# Designing a minibinder against a bacterial DUF2612 domain-containing protein

Target sequence: MTVSATLNPTDSNTPMSDQAYIAQLRKIAAKQPEQAKDLAWELFKELQKSDQQYRLPGVFAEGTAPESPHGDCEGINMNLYGAPWLRGMDMLVRLGQLLGGIGWTGKTFNAKTGTGYNRLTPSAKIAALLVMPHYKLRNINDELIGFDFYHSINNSPVAPNIPVRAITYDAPEFKNPLVLPKTRDEIVEIVPDVYLGRVLIRGTFGWKLSGYFGLRYPVGG

Starting binder: LKKFSEEELDKAFDDFFDHMDEVTEEDVEDMFDDYFNGGSSDDSDEEKAFKQAGAIFILLRRFFGF

Backbone model:
Amino acid sequence: MTVSATLNPTDSNTPMSDQAYIAQLRKIAAKQPEQAKDLAWELFKELQKSDQQYRLPGVFAEGTAPESPHGDCEGINMNLYGAPWLRGMDMLVRLGQLLGGIGWTGKTFNAKTGTGYNRLTPSAKIAALLVMPHYKLRNINDELIGFDFYHSINNSPVAPNIPVRAITYDAPEFKNPLVLPKTRDEIVEIVPDVYLGRVLIRGTFGWKLSGYFGLRYPVGG
Amino acid sequence: LKKFSEEELDKAFDDFFDHMDEVTEEDVEDMFDDYFNGGSSDDSDEEKAFKQAGAIFILLRRFFGF
Repeated sequence: MTVSATLNPTDSNTPMSDQAYIAQLRKIAAKQPEQAKDLAWELFKELQKSDQQYRLPGVFAEGTAPESPHGDCEGINMNLYGAPWLRGMDMLVRLGQLLGGIGWTGKTFNAKTGTGYNRLTPSAKIAALLVMPHYKLRNINDELIGFDFYHSINNSPVAPNIPVRAITYDAPEFKNPLVLPKTRDEIVEIVPDVYLGRVLIRGTFGWKLSGYFGLRYPVGG
Repeated sequence: LKKFSEEELDKAFDDFFDHMDEVTEEDVEDMFDDYFNGGSSDDSDEEKAFKQAGAIFILLRRFFGF
């Protein structure tokens, strides 16, 4: 019969594997691209749950490096709710609510220059003063922006035969603060206009996977 | 809050990232308590720098999407 998820092989309701589901979403995208985008985003919201985060590496492996990302993507973080050491941070959640919620709203890509930046809510200024008082965030269209990056297709250092679109923050001209020069994001396309990303951090002895995020272009994007 | 040099913080970030799989919820709470309320007098400078690096990284992840 069909391939099933292996988490509970005795379960009488055999769930569709993520591989098979993504293949189905891609068929939907051919005729109903906005429905496929919405379903992929609902998958990402499911993967946000702490007991579902184990599925993220497999879903990422189904993606392909996007060829020419361009424009504004809205973002969703998926690792902040599932990682064991993040779940004990009720005080930080409450602090975030007092400061206007999560400050990151997404990423903007320029395909022609191979550059981009992160978009933040205006409330992010308070958080920035706590951790990076000397870094200047810029204003564009009622948003704060910064943490500029280059992006290009190359092989992941944690899976060297797998091409991804890498996002790197270490170019000296960006003057990115603190940990950002040690940060590498990697994005793959799951369905048109929806990307799954992962965050790698460079330590002394190599890259460590530290989280996942999602990106999507808005309706018509 | 003890101020560490950029070099000290860079090393502390490397140490944090090398060991972050071992970090528990209790460790994170301790890191934030130290960050906002000052560190324990029993901590070495390396331990204080490690906790500060951890708190900064987690704030970056929580508020800035990294």

All structures and outcomes here are model predictions, and none has been tested by experiment.

## V23L/E25M/A55V/F57W

Q: What does V23L/E25M/A55V/F57W do to the starting binder?

A: Predicted binding is stronger, and this mutant becomes the incumbent, the best design so far. In binder helix 2, E25 had a salt bridge to target R87, whereas M25 lies against target W85 and M89. In helix 3, W57 keeps target I201 and exchanges V179 for L86 and S210. Binder L23 stays on target W85, and V55 makes no lasting contact. Better nonpolar coverage may explain the gain, though no single swap can claim it.

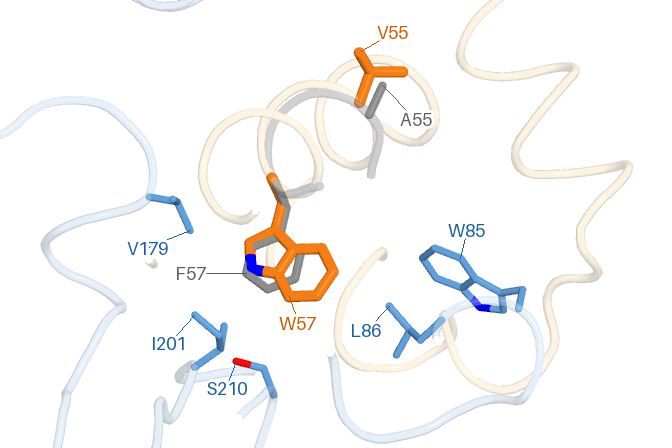
F57W and A55V near target W85, L86, I201 and S210, with old side chains gray, new ones orange and target residues blue. Throughout, dashed lines are the polar contacts of just the one model drawn; the text counts only contacts that most of the models share.

## F13I/F17I/D18M

Q: How does F13I/F17I/D18M, all in helix 1, compare?

A: It ranks lower, so the incumbent stays. Binder F13 spanned target L178, V179 and K182, but I13 reaches only V179. I17 shifts from target V179 toward F205 and K208, and M18 cannot make the hydrogen bonds D18 offered target T204. Lost ring surface and lost polar pairing could both contribute.

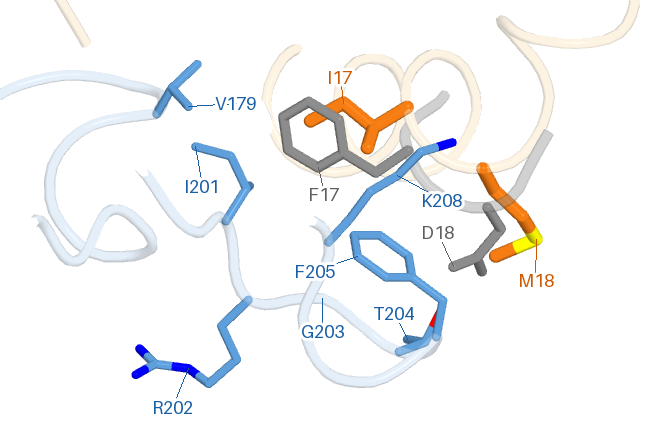
F17I and D18M near target V179, I201, T204 and F205.

## D14E/L60A

Q: What follows from lengthening an acid and trimming a leucine in D14E/L60A?

A: Predicted affinity rises, and both swaps carry forward. In helix 1, E14 keeps the salt bridge to target K182 and adds packing against K182 and G203. In helix 3, A60 only grazes target V179, where L60 met both V179 and M132. A large side chain seems unnecessary there, but either swap could supply the gain.

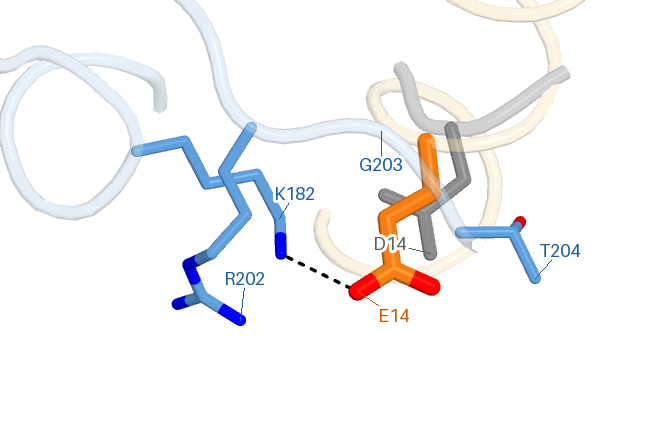
D14E beside target K182 and G203.

## F13M/F17Q/I58M/R61T

Q: Where does F13M/F17Q/I58M/R61T land?

A: It ranks far below the incumbent. Binder M13 retains only target V179, and Q17 loses V179 and K182. In helix 3, T61 touches target I201 but gives up R61's packing on L80 and hydrogen bonds to S210. M58 adds target M89, apparently too little to compensate.

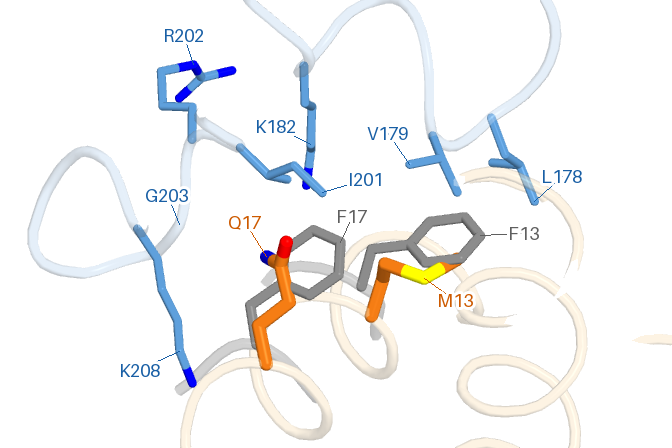
F17Q and F13M near target L178, V179, K182 and I201.

## F13Y/D21S/L23V/F64I

Q: How does the calculation treat F13Y/D21S/L23V/F64I?

A: It strongly disfavors this mutant. Binder Y13 holds only target L178, and S21 forfeits the salt bridge to target K208, while V23 remains on W85. Near the end of helix 3, I64 occupies F64's hydrophobic pocket but misses target A124 and V131, perhaps because it is smaller. The losses are too scattered to blame one swap.

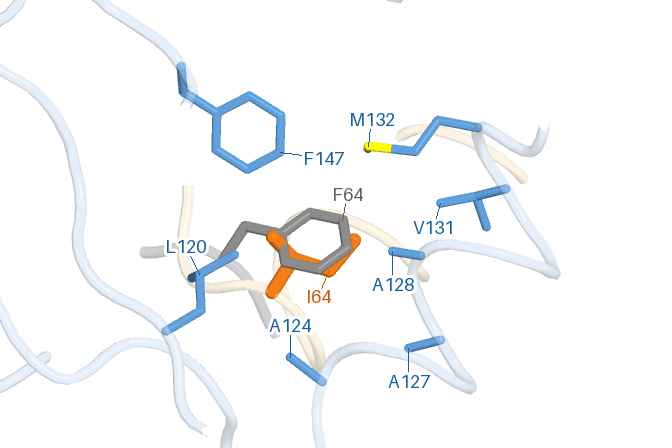
F64I among target L120, A124, A128, V131 and F147.

## F16N/I56L

Q: What about F16N/I56L, in helices 1 and 3?

A: By the model, it is much less likely to bind, and it has no reliable placement on the target. In the incumbent, binder F16 rests on target W85 and I56 on target V131. A small polar asparagine is plausibly a poor partner for tryptophan, though the leucine may matter too.

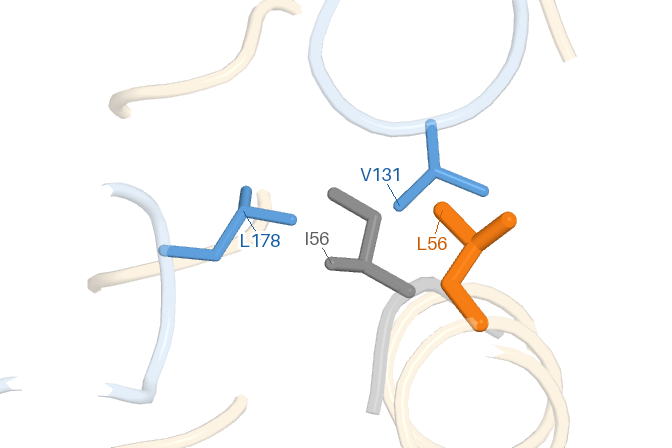
I56L near target V131 and L178.

## D18S/F36W/F63L/F64R

Q: How does D18S/F36W/F63L/F64R fare?

A: Predicted binding is far weaker, and the model cannot settle on a pose. Binder D18 had hydrogen-bonded to target T204, F36 had brushed L130, and F63 had leaned on A127. F64R is a natural suspect, since it puts a charge where a ring sat among nonpolar target L120, M132 and F147.

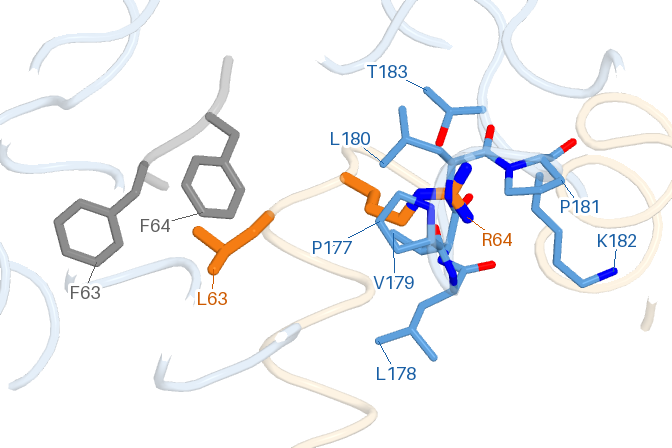
F64R and F63L, overlaid on the incumbent's pose, with target L178, V179, L180 and K182.

## F17L/F66I

Q: What happens when F17L/F66I exchanges aromatic rings for aliphatic side chains?

A: Predicted affinity falls sharply. Binder L17 keeps target I201 but loses V179, K182 and the backbone hydrogen bond to K208. At the binder's C-terminus, I66 keeps target L180 but loses F147 and T183. Greasiness alone seems insufficient, and a ring's breadth probably matters at one or both sites.

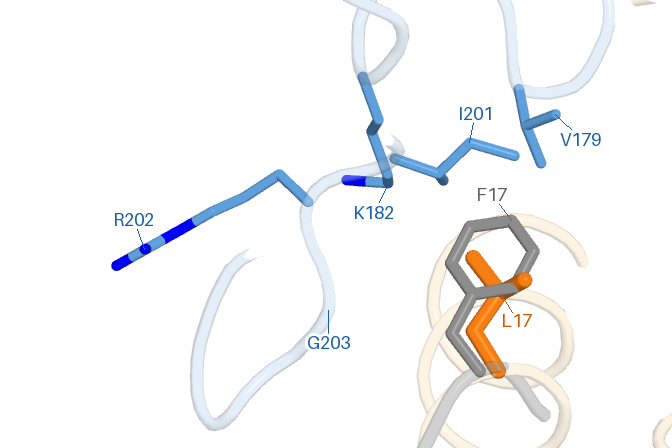
F17L near target V179, K182 and I201.

## F17L/R61K/F64Y

Q: Each swap in F17L/R61K/F64Y is chemically conservative, so what is the result?

A: The mutant ranks much lower. Binder L17 again loses target V179 and K182, while K61 keeps L80 and a hydrogen bond to the S210 backbone. Y64 hydrogen-bonds to the backbone of target A124 and A128 but no longer packs against those alanines, A127 or V131. A hydroxyl may suit this pocket poorly, though F17L clouds the comparison.

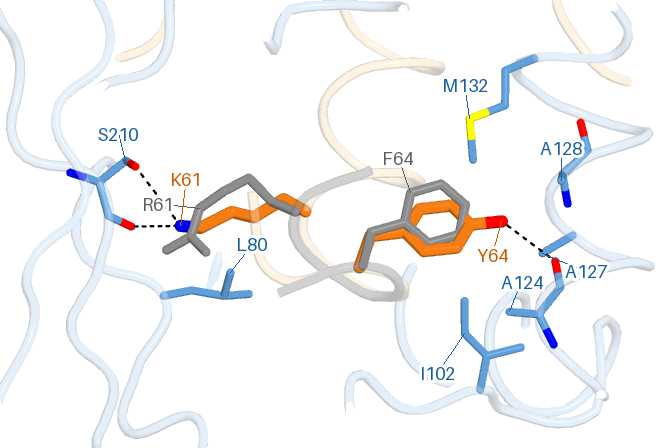
F64Y and R61K near target L80, A124, A128 and S210.

## E14D/F32M/L59M

Q: What comes of E14D/F32M/L59M, with a swap in each helix?

A: The calculation favors it, making it the new incumbent. In helix 3, M59 reaches target A127 as well as the V131 that L59 touched. Binder Y35 also gains target V131, and I56 gains V179. Against that, M32 drops F32's contact with target M89, and D14 keeps only its salt bridge to K182. Closer packing around target V131 is a possible cause, and the return to aspartate suggests either acid serves at binder position 14.

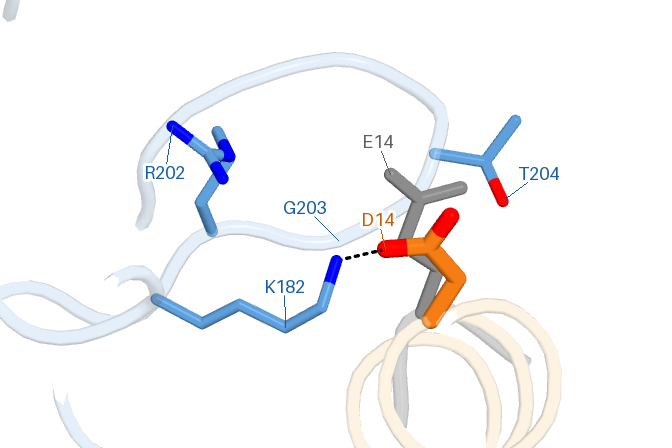
E14D beside target K182 and G203.

## F17H/M20Q/F66Y

Q: How do the more polar side chains of F17H/M20Q/F66Y perform?

A: Predicted binding weakens greatly. Binder H17 hydrogen-bonds to the backbone of target I201 but leaves K182. Q20, at the end of helix 1, loses M20's packing on target L86 and I201, and Y66 loses F147 and T183. Y66 is still aromatic, so a ring alone does not appear to secure those contacts.

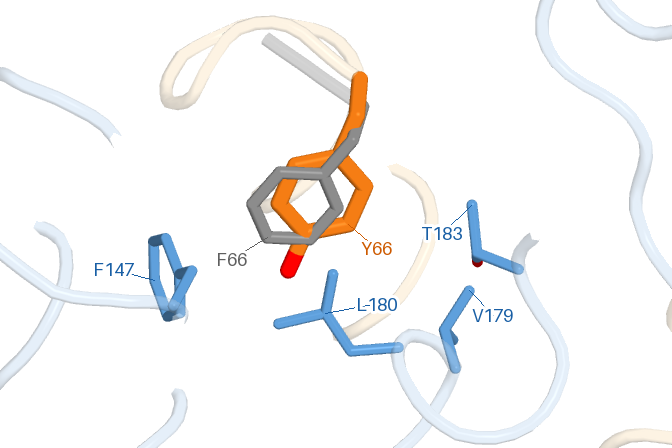
F66Y near target F147, L180 and T183.

## W57F/M59L/R61K

Q: What does W57F/M59L/R61K do in helix 3?

A: It drops far down the ranking. Binder W57 now bridges target L80, L86, M89 and V179, whereas F57 meets only I201. L59 scarcely reaches target V131, and K61 trades R61's hydrogen bond to N77 for one to S210. Binder Y35 and F36 also come away from target L130. The smaller side chains may fill this surface less well.

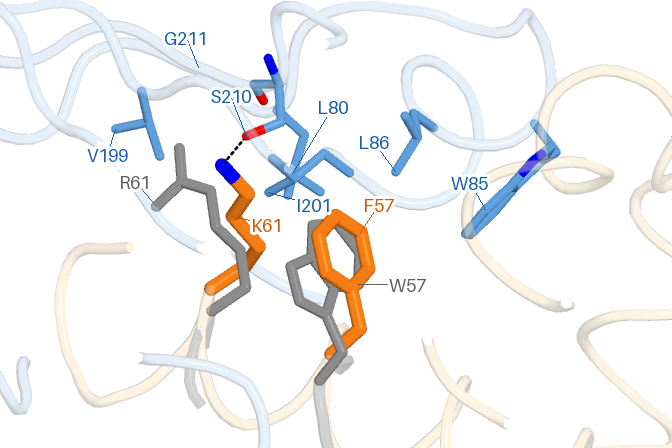
R61K and W57F near target L80, L86, I201 and S210.

## D10L/Y35F/R61L/F66Y

Q: What is the verdict on D10L/Y35F/R61L/F66Y?

A: The calculation heavily disfavors it and finds no trustworthy pose. Binder D10 had a salt bridge to target K182, Y35 a hydrogen bond to the L130 backbone, and R61 one to N77. Their replacements lack those polar groups, which may be the cost, although F66Y also alters the ring beside target F147.

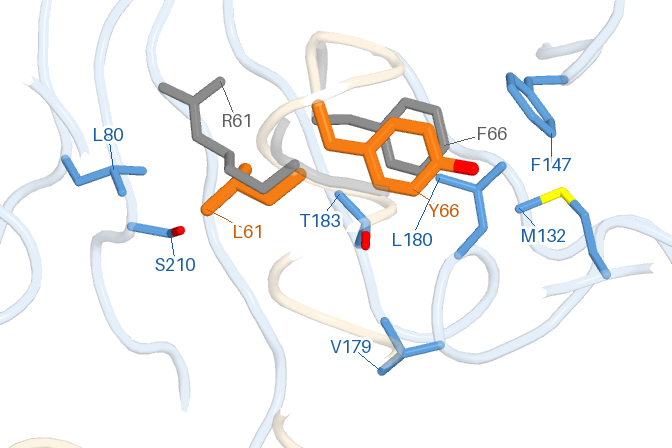
F66Y and R61L near target L80, F147, L180 and T183.

## L23V/M59L/R61K/R62V

Q: Where does L23V/M59L/R61K/R62V stand against the incumbent?

A: Its predicted affinity is lower. Binder V23 holds target W85, but L59 loses A127, and K61 loses N77 and M89 while gaining S210. V62 stays on target V93 without R62's hydrogen bond to the I102 backbone. The drop is milder than with W57F/M59L/R61K, which hints that binder W57 matters, though other swaps differ too.

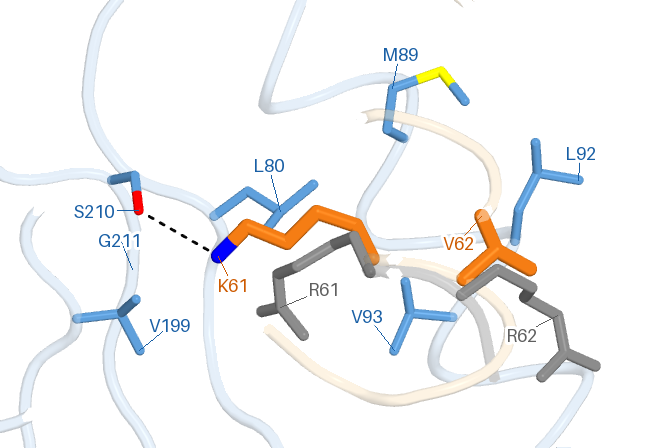
R61K and R62V near target L80, M89, V93 and S210.

## F13Y/L23R/V28T/R61W

Q: What does the model make of F13Y/L23R/V28T/R61W?

A: This mutant is far less likely to bind, by the model, and its position is uncertain. Binder L23 and V28 both lay against target W85, and their replacements bring charge and polarity to that nonpolar contact. W61 removes the arginine that paired with target N77, and Y13 adds a hydroxyl to the ring on L178 and V179. Any of these could be responsible.

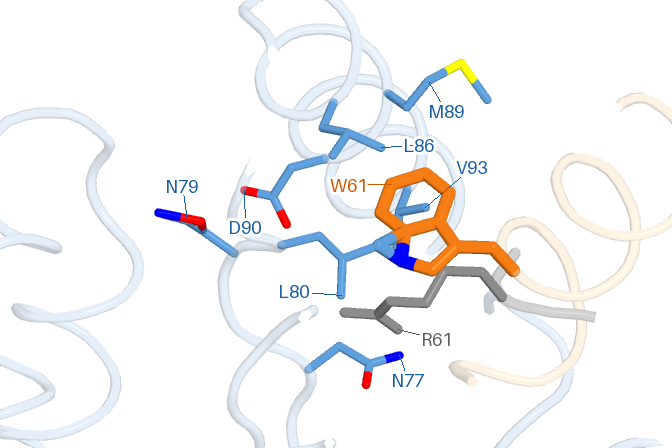
R61W among target N77, L80, M89 and V93.

## L9R/F13Q/F36V

Q: And L9R/F13Q/F36V, in helices 1 and 2?

A: Predicted affinity falls steeply. Binder L9 and F13 both packed against target L178. R9 has no steady partner, and Q13 hydrogen-bonds to the L178 backbone while packing only on V179 and K182. V36 loses target L130. The new hydrogen bond seems a poor exchange for nonpolar contact with these leucines.

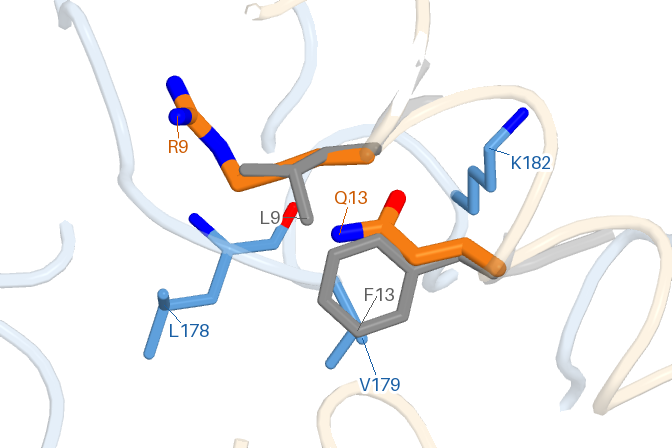
F13Q and L9R near target L178, V179 and K182.

## E6L/F17E/Y35L

Q: How does E6L/F17E/Y35L turn out?

A: It ranks far lower, with no dependable pose to inspect. Binder E6 had touched target L178. E17 puts a charge where a ring lay on target I201 and K182, and L35 lacks the hydroxyl for bonding to the L130 backbone. Both are plausible costs.

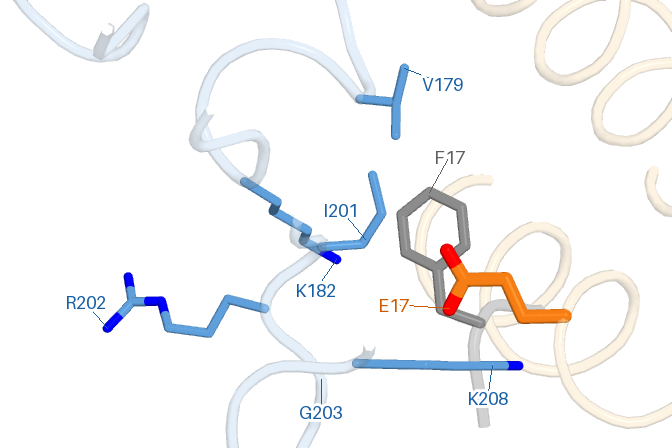
F17E near target V179, K182, I201 and K208.

## E6H/F63W

Q: What effect does E6H/F63W have?

A: Predicted binding is about the same, and the incumbent is kept. Binder H6 touches target L178 as E6 did. W63 preserves the packing on target I102 and A127 and the backbone hydrogen bond to W104, and adds S123. There seems to be room for a larger ring, with no clear reward.

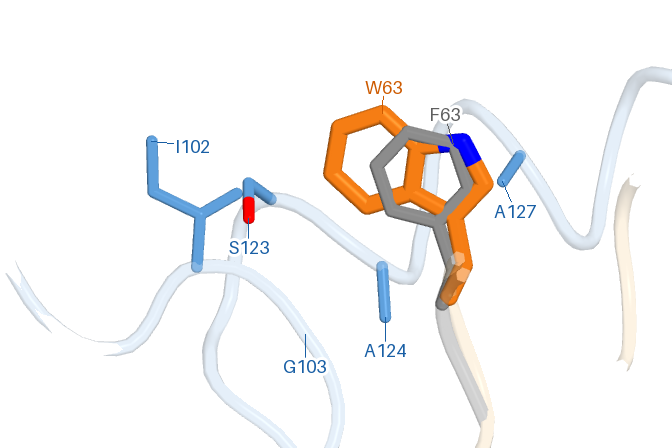
F63W near target I102, S123 and A127.

## The resulting design

The best design is the incumbent left by E14D/F32M/L59M. It differs from the start by V23L/E25M/F32M/A55V/F57W/L59M/L60A, ranks far higher, and has a confidently predicted interface.

Final binder: LKKFSEEELDKAFDDFFDHMDELTMEDVEDMMDDYFNGGSSDDSDEEKAFKQAGVIWIMARRFFGF

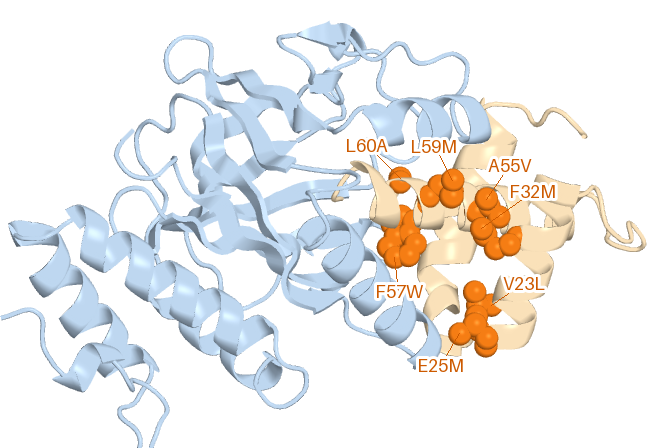
The final complex, with the target pale blue, the binder pale orange and side chains that differ from the start as orange spheres.

## What this target wants

The predictions favor a broad hydrophobic face built on phenylalanines. Binder F13 and F17 cover target L178, V179, K182 and I201, F64 fills the pocket by target L120, M132 and F147, and F66 meets F147, L180 and T183. Every mutant that alters one of these ranks lower, though swaps always come in groups, so individual roles remain inferences.

The favored design also surrounds target W85 with nonpolar binder F16, L23, M25, V28 and I58. Bulky binder W57 lies on target L80, L86 and M89, and flexible M59 on A127 and V131.

Polar groups are favored where they have partners: binder acids at 10 and 14 for target K182, D18 for T204, D21 for K208, Y35 for the L130 backbone, and R61 for N77 or S210. Binder position 60 can be small, and 63 accepts phenylalanine or tryptophan.

The calculations argue against shrinking the key phenylalanines or turning them into tyrosines, placing polar or charged side chains on the hydrophobic patches, and replacing binder R61, even with lysine.